# Shaping a nanobody against a DUF6869 protein

The target was a DUF6869 domain-containing protein from Verrucomicrobiota, possibly one domain of a longer chain.

Target sequence: MLLDPKIVAQFWLAYWDKSIPERERELSSWVEDLLANAIWKDAEYSLAIVEAIHEADHEQKLIEVFAAGPVEDLLANHGNAVINRIEQKARSDNAFAQVLGGVWQNTMTDEIWNRVKAVRDTSIWADPRR

Starting nanobody: QVQLVESGGGLVQTGGSLRLSCAASGRTSSIKIMGWFRQAPGKEREFVSSIIWKVGITFYANSVKGRFTISRDNAKNTVYLQMNSLKAEDTAVYYCAAKTEYDIYIDREELYDYWGQGTQVTVSS

The site on the target comprised its N-terminal Met1, Leu2 and Leu3 and a largely helical surface around Trp30, Leu34, Asn37 and Lys41. Numbering runs sequentially along each chain, not by an antibody scheme. All structures and binding effects here were predicted by computer, not measured.

## The CDR2 and CDR3 binding loops

The first design changed binder tyrosine 102 to leucine and tyrosine 105 to phenylalanine. Tyr102 had rested on target Trp30 and Asp33, while Tyr105 lay against target Leu2 and Lys41 and hydrogen-bonded to Asp42. The predicted result was a large loss against the starting nanobody. No reliable pose emerged, and either the missing ring or the missing hydroxyls could have been responsible.

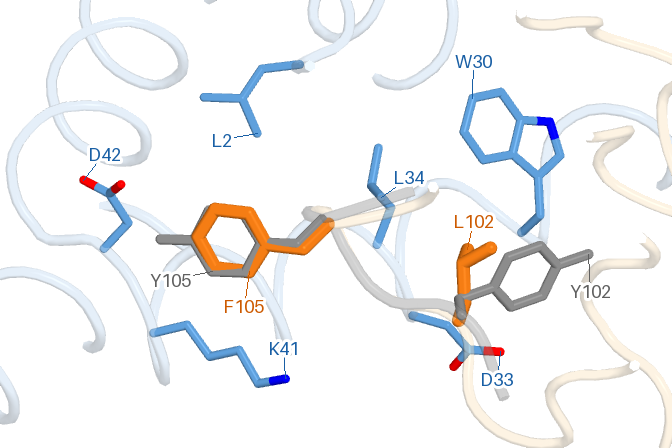
Tyrosine 102 to leucine and tyrosine 105 to phenylalanine (old gray, new orange), with target Trp30, Asp33 and Asp42 in blue. Here and below, any dashes link polar atoms that lie close in one sampled model; the description keeps to bonds found in a majority of the models.

Next came phenylalanine 59 to valine and leucine 111 to tyrosine. Phe59 had covered target Met1 and Leu3, and Leu111 grazed target Lys41. Predicted binding weakened relative to the current lead, still the starting sequence. Tyr111 remained peripheral, Val59 reached only Met1, and binder Ile106 lost Met1, suggesting poorer coverage of the target's N-terminus.

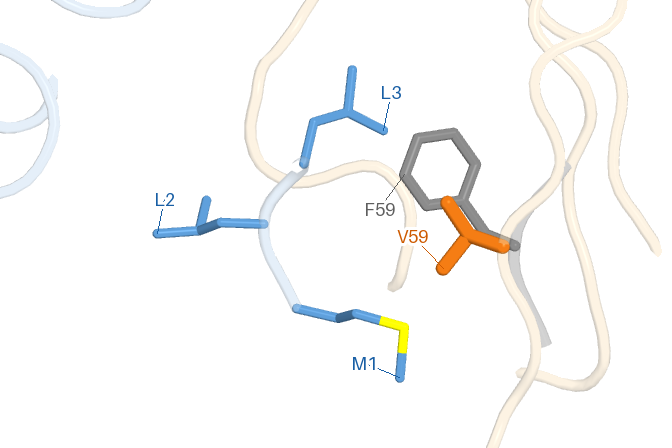
Phenylalanine 59 to valine, beside target Met1, Leu2 and Leu3.

Isoleucine 104 to lysine altered a residue nestled among target Leu2, Leu34, Ala38 and Tyr45, its backbone hydrogen-bonded to Asn37. Carrying it, the binder was expected to be far weaker. The complex could not be modelled confidently; burying a charge in this greasy pocket was probably costly.

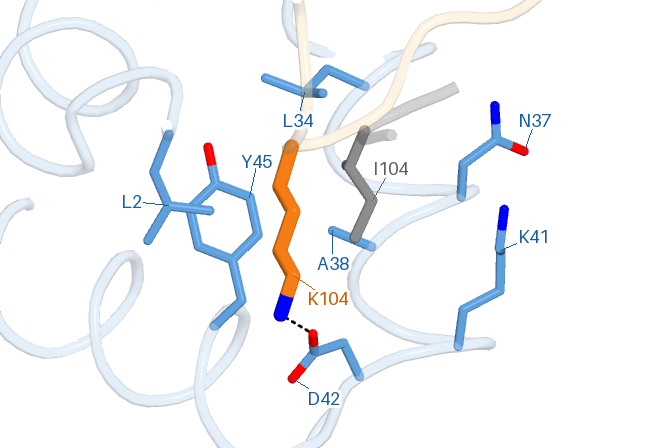
Isoleucine 104 to lysine, among target Leu2, Leu34, Ala38 and Tyr45.

Lysine 54 to isoleucine came with aspartate 103 to glutamate. Lys54 had touched target Leu27 and Trp30 and hydrogen-bonded to Ser29 and the Glu26 backbone. Asp103 had touched target Asn37 and formed a salt bridge with Lys41. The pair helped predicted binding and became the current lead. Ile54 kept the packing without the hydrogen bonds, and Glu103 kept the salt bridge. A nonpolar neighbor may have suited Trp30, or a longer acid Lys41, but neither was tested alone.

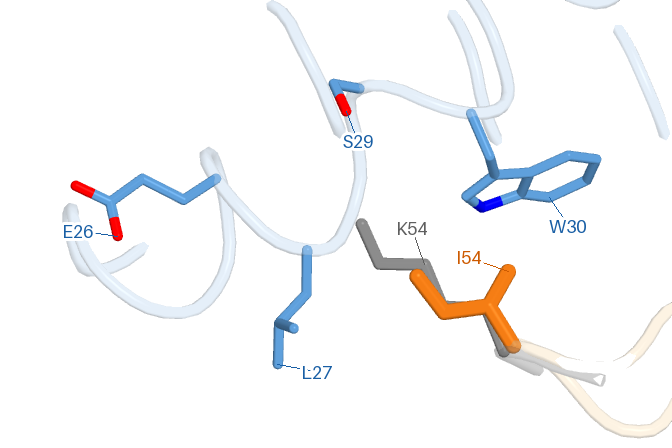
Lysine 54 to isoleucine, near target Glu26, Leu27, Ser29 and Trp30.

Valine 55 to phenylalanine and tyrosine 102 to tryptophan enlarged neighbors of target Trp30. Tyr102 by then also met target Asp33, Leu34 and, through its backbone, Asn37. These substitutions yielded a far looser binder in the prediction. No trustworthy pose was found, so crowding remained only a plausible explanation.

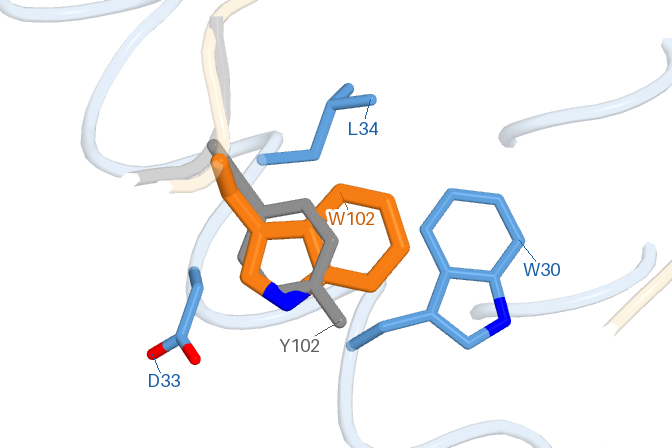
Tyrosine 102 to tryptophan, near target Trp30, Asp33 and Leu34.

## The middle of CDR3

Isoleucine 104 to valine shortened the side chain lying among target Leu2, Leu34, Ala38 and Tyr45. The computed verdict was a loss. Valine retained those partners and the backbone bond, and added packing on target Asn37, so the contacts did not explain the result. It may have filled the pocket less completely.

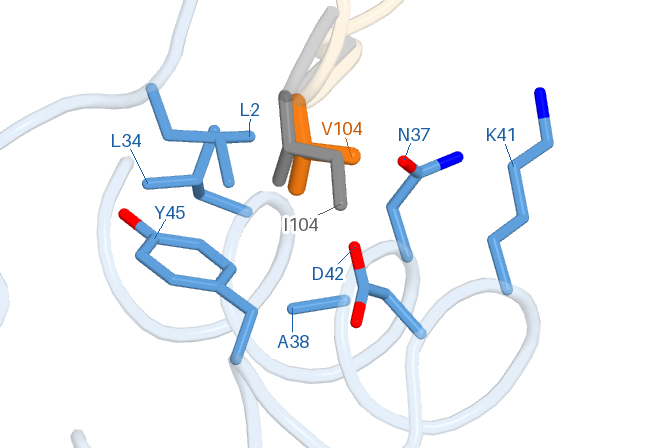
Isoleucine 104 to valine, among target Leu2, Leu34, Asn37 and Tyr45.

Isoleucine 106 to glutamine replaced a residue that leaned on target Met1. Predicted binding improved, making this the current lead. Gln106 still touched Met1 and gained a backbone-to-backbone hydrogen bond with it, while binder Ile104 gained packing on target Asn37. Because the new bond used main-chain atoms, glutamine probably acted indirectly, by letting the loop settle differently.

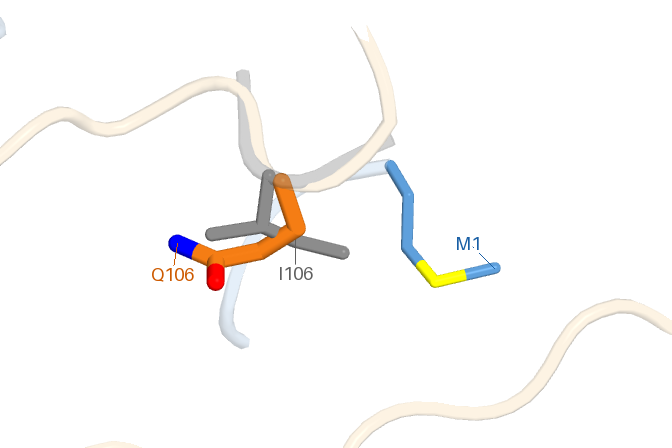
Isoleucine 106 to glutamine, beside target Met1.

Isoleucine 104 to arginine revisited the pocket lined by target Leu2, Leu34, Asn37, Ala38 and Tyr45. With it, the nanobody was predicted to bind far more weakly. As with lysine, no dependable pose resulted, consistent with a pocket unsuited to long, charged side chains.

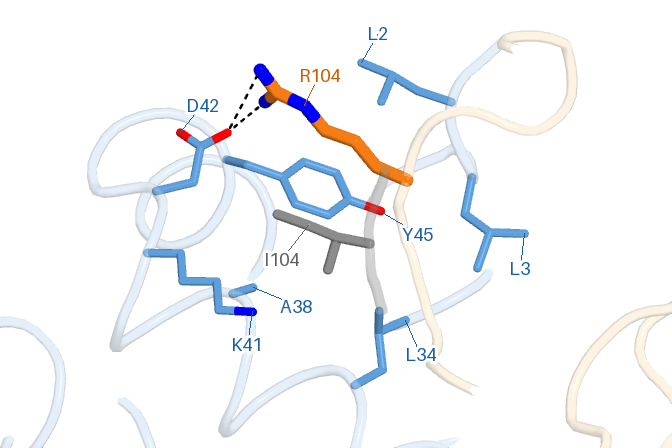
Isoleucine 104 to arginine, among target Leu2, Leu34, Ala38 and Tyr45.

Isoleucine 104 to leucine offered the same pocket an isomer. It hurt predicted binding greatly and left the pose uncertain. Leucine branches one carbon farther from the backbone than isoleucine or valine, so shape apparently mattered as well as hydrophobicity.

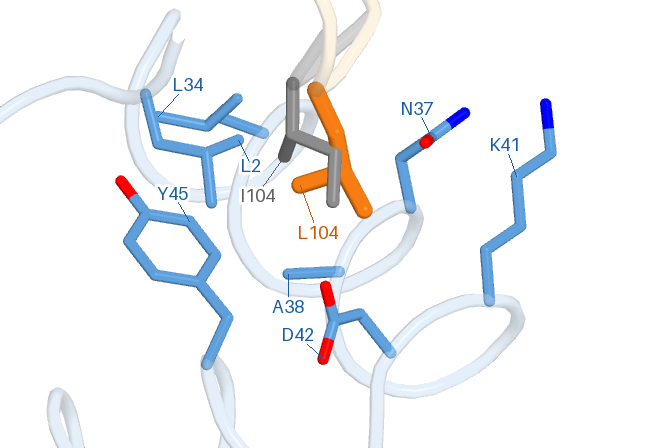
Isoleucine 104 to leucine, among target Leu2, Leu34, Ala38 and Tyr45.

Tyrosine 105 to arginine replaced the residue that lay against target Leu2 and Lys41 and bonded to Asp42. Applied to the current lead, it gave much looser modelled binding, with no reliable pose. Arginine might have paired with Asp42, but losing the ring and placing positive charge near Lys41 likely cost more.

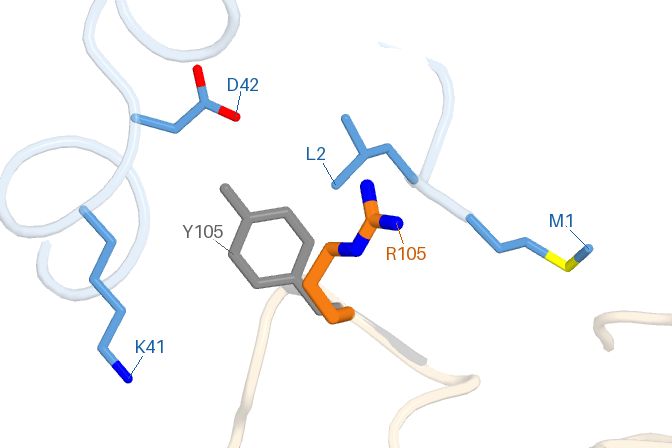
Tyrosine 105 to arginine, near target Leu2, Lys41 and Asp42.

## Around target Trp30, Met1 and Lys41

Isoleucine 54 to serine was paired with glutamate 103 to aspartate. Ile54 had touched target Trp30, and Glu103 had bonded to target Asn37 and Lys41. The prediction was a large loss. Asp103 preserved those bonds, whereas Ser54 only brushed Trp30, pointing to lost nonpolar packing without isolating it.

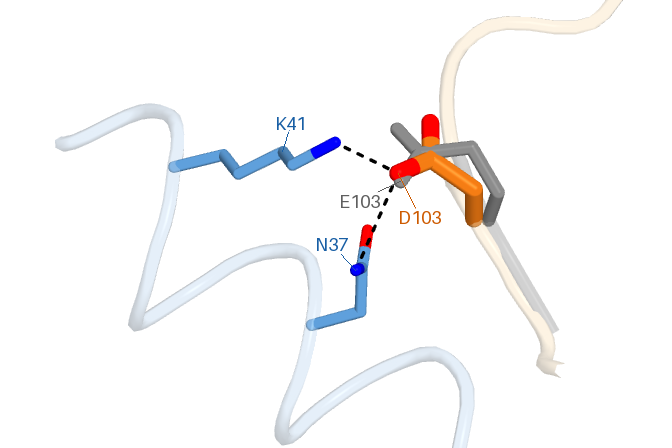
Glutamate 103 to aspartate, beside target Asn37 and Lys41.

Another design combined isoleucine 54 to valine, beside target Trp30, with aspartate 107 to valine. Asp107 had touched target Met1 and hydrogen-bonded to its backbone. Computed binding weakened sharply. Both valines kept their packing partners, but the hydrogen bonds from binder positions 106 and 107 to Met1 vanished. Binder Tyr102 and Ile104 also lost packing on target Leu34 and Asn37, respectively, suggesting that CDR3 had shifted.

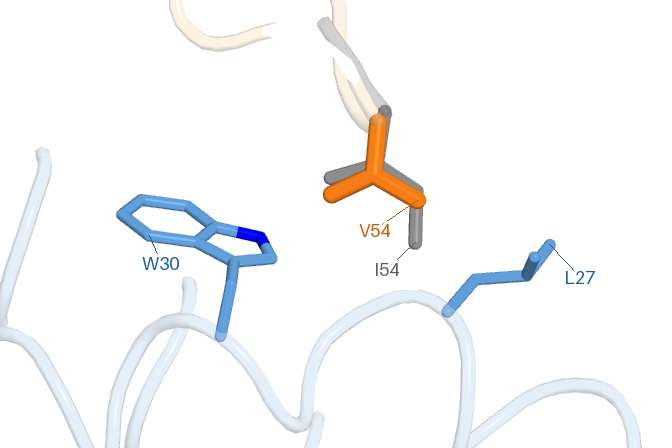
Isoleucine 54 to valine, near target Leu27 and Trp30.

Glutamine 106 to glutamate and aspartate 107 to valine changed residues that each touched and hydrogen-bonded to target Met1. Carrying both, the binder was expected to be far weaker. No convincing pose remained; a disturbed hold on the target's N-terminus was one possible cause.

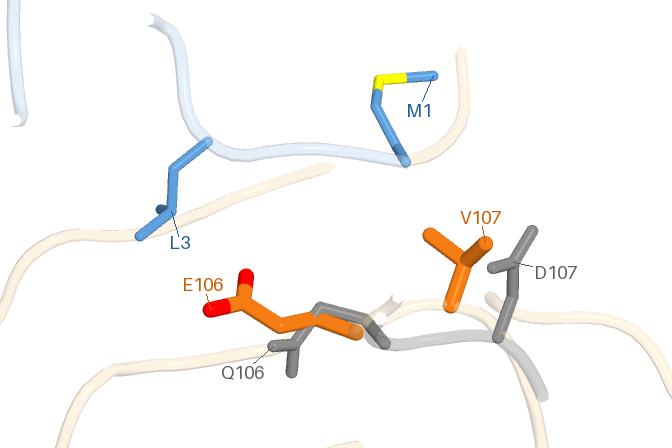
Glutamine 106 to glutamate and aspartate 107 to valine, near target Met1 and Leu3.

Phenylalanine 59 to alanine and tyrosine 105 to arginine replaced the ring on target Met1 and Leu3 and the ring by target Leu2, Lys41 and Asp42. The pair severely hurt predicted binding and gave no dependable pose. Arg105 alone had already done that, so alanine's share was unknown.

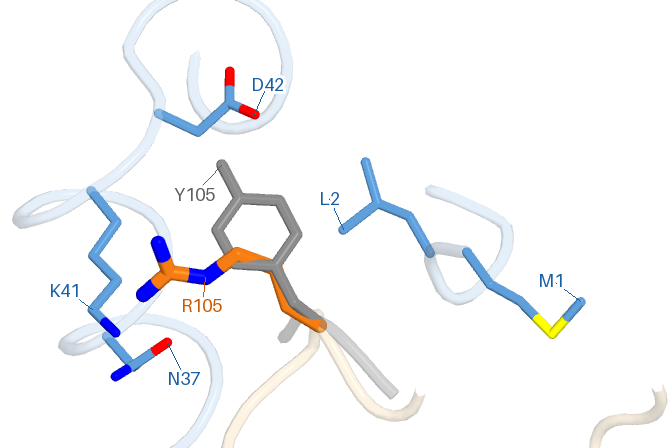
Tyrosine 105 to arginine, laid onto the earlier design's pose, near target Leu2, Lys41 and Asp42.

Phenylalanine 59 to leucine and tyrosine 105 to aspartate replaced those same rings. They yielded a far looser binder by prediction. Leu59 kept target Met1 and Leu3, and Asp105 formed a salt bridge with target Lys41 but left Leu2 and Asp42. Binder Gln106 lost its backbone bond, and binder Tyr102 and Glu103 lost some packing. The new charge pair apparently could not offset these losses.

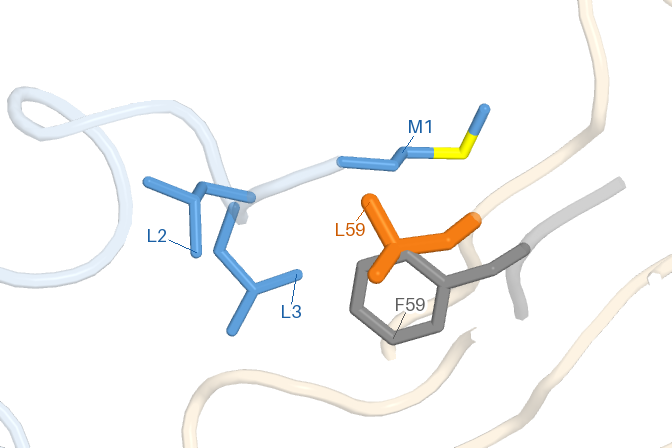
Phenylalanine 59 to leucine, beside target Met1, Leu2 and Leu3.

Arginine 108 to serine came with leucine 111 to glutamate. Arg108 had no lasting target contact, and Leu111 only skimmed target Lys41. The computed verdict was a gain, and this became the current lead. Glu111 formed a salt bridge with Lys41, Ser108 stayed unengaged, and binder Ile57 lost target Leu3. The bridge, the removal of a positive charge, or both could have helped.

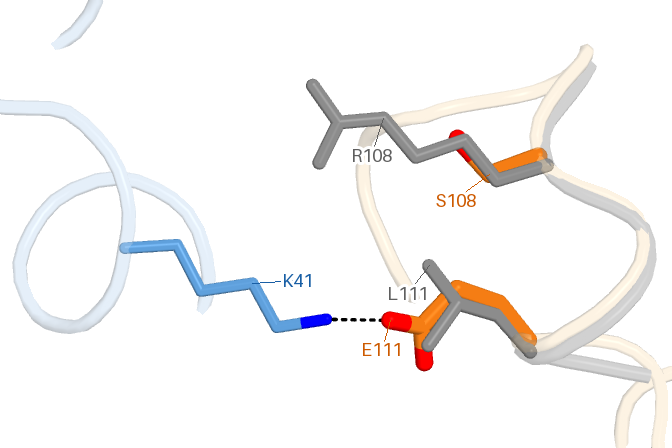
Arginine 108 to serine and leucine 111 to glutamate, with target Lys41.

## The whole interface

That design was the best overall, with a confidently modelled interface and far better predicted binding than the start. It carried Ile54, Glu103, Gln106, Ser108 and Glu111.

Final nanobody: QVQLVESGGGLVQTGGSLRLSCAASGRTSSIKIMGWFRQAPGKEREFVSSIIWIVGITFYANSVKGRFTISRDNAKNTVYLQMNSLKAEDTAVYYCAAKTEYEIYQDSEEEYDYWGQGTQVTVSS

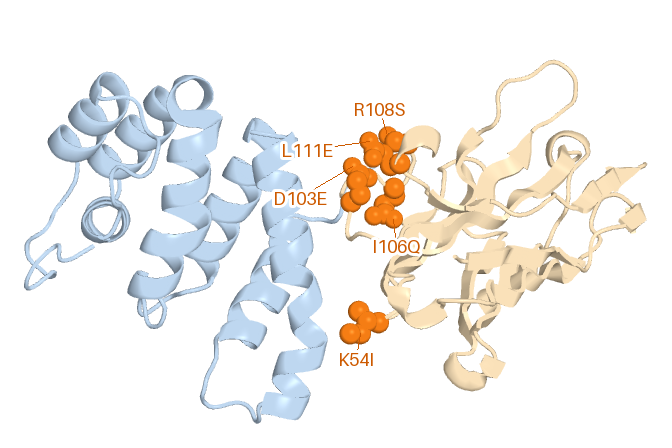
The final complex, with the target pale blue, the binder pale orange and changed side chains as orange spheres.

The predictions favored a closely fitted nonpolar center: isoleucine at binder position 104, flanked by tyrosines at 102 and 105. Around target Trp30 they favored the binder's Ile54 and Val55, alongside the unvaried Ile52 and Ile57. At the target's N-terminus they favored binder Phe59 for packing, with Gln106 and Asp107 for hydrogen bonds, and near target Lys41 they favored binder glutamates at 103 and 111. Only positions 104, 105 and 106 were changed singly, so the other preferences were less certain.

The predictions argued against positive charge or altered shape at 104, extra bulk around target Trp30, and replacing the binder's aromatic rings. Added acid was favored at the rim, but not in the designs where it displaced a well-engaged residue.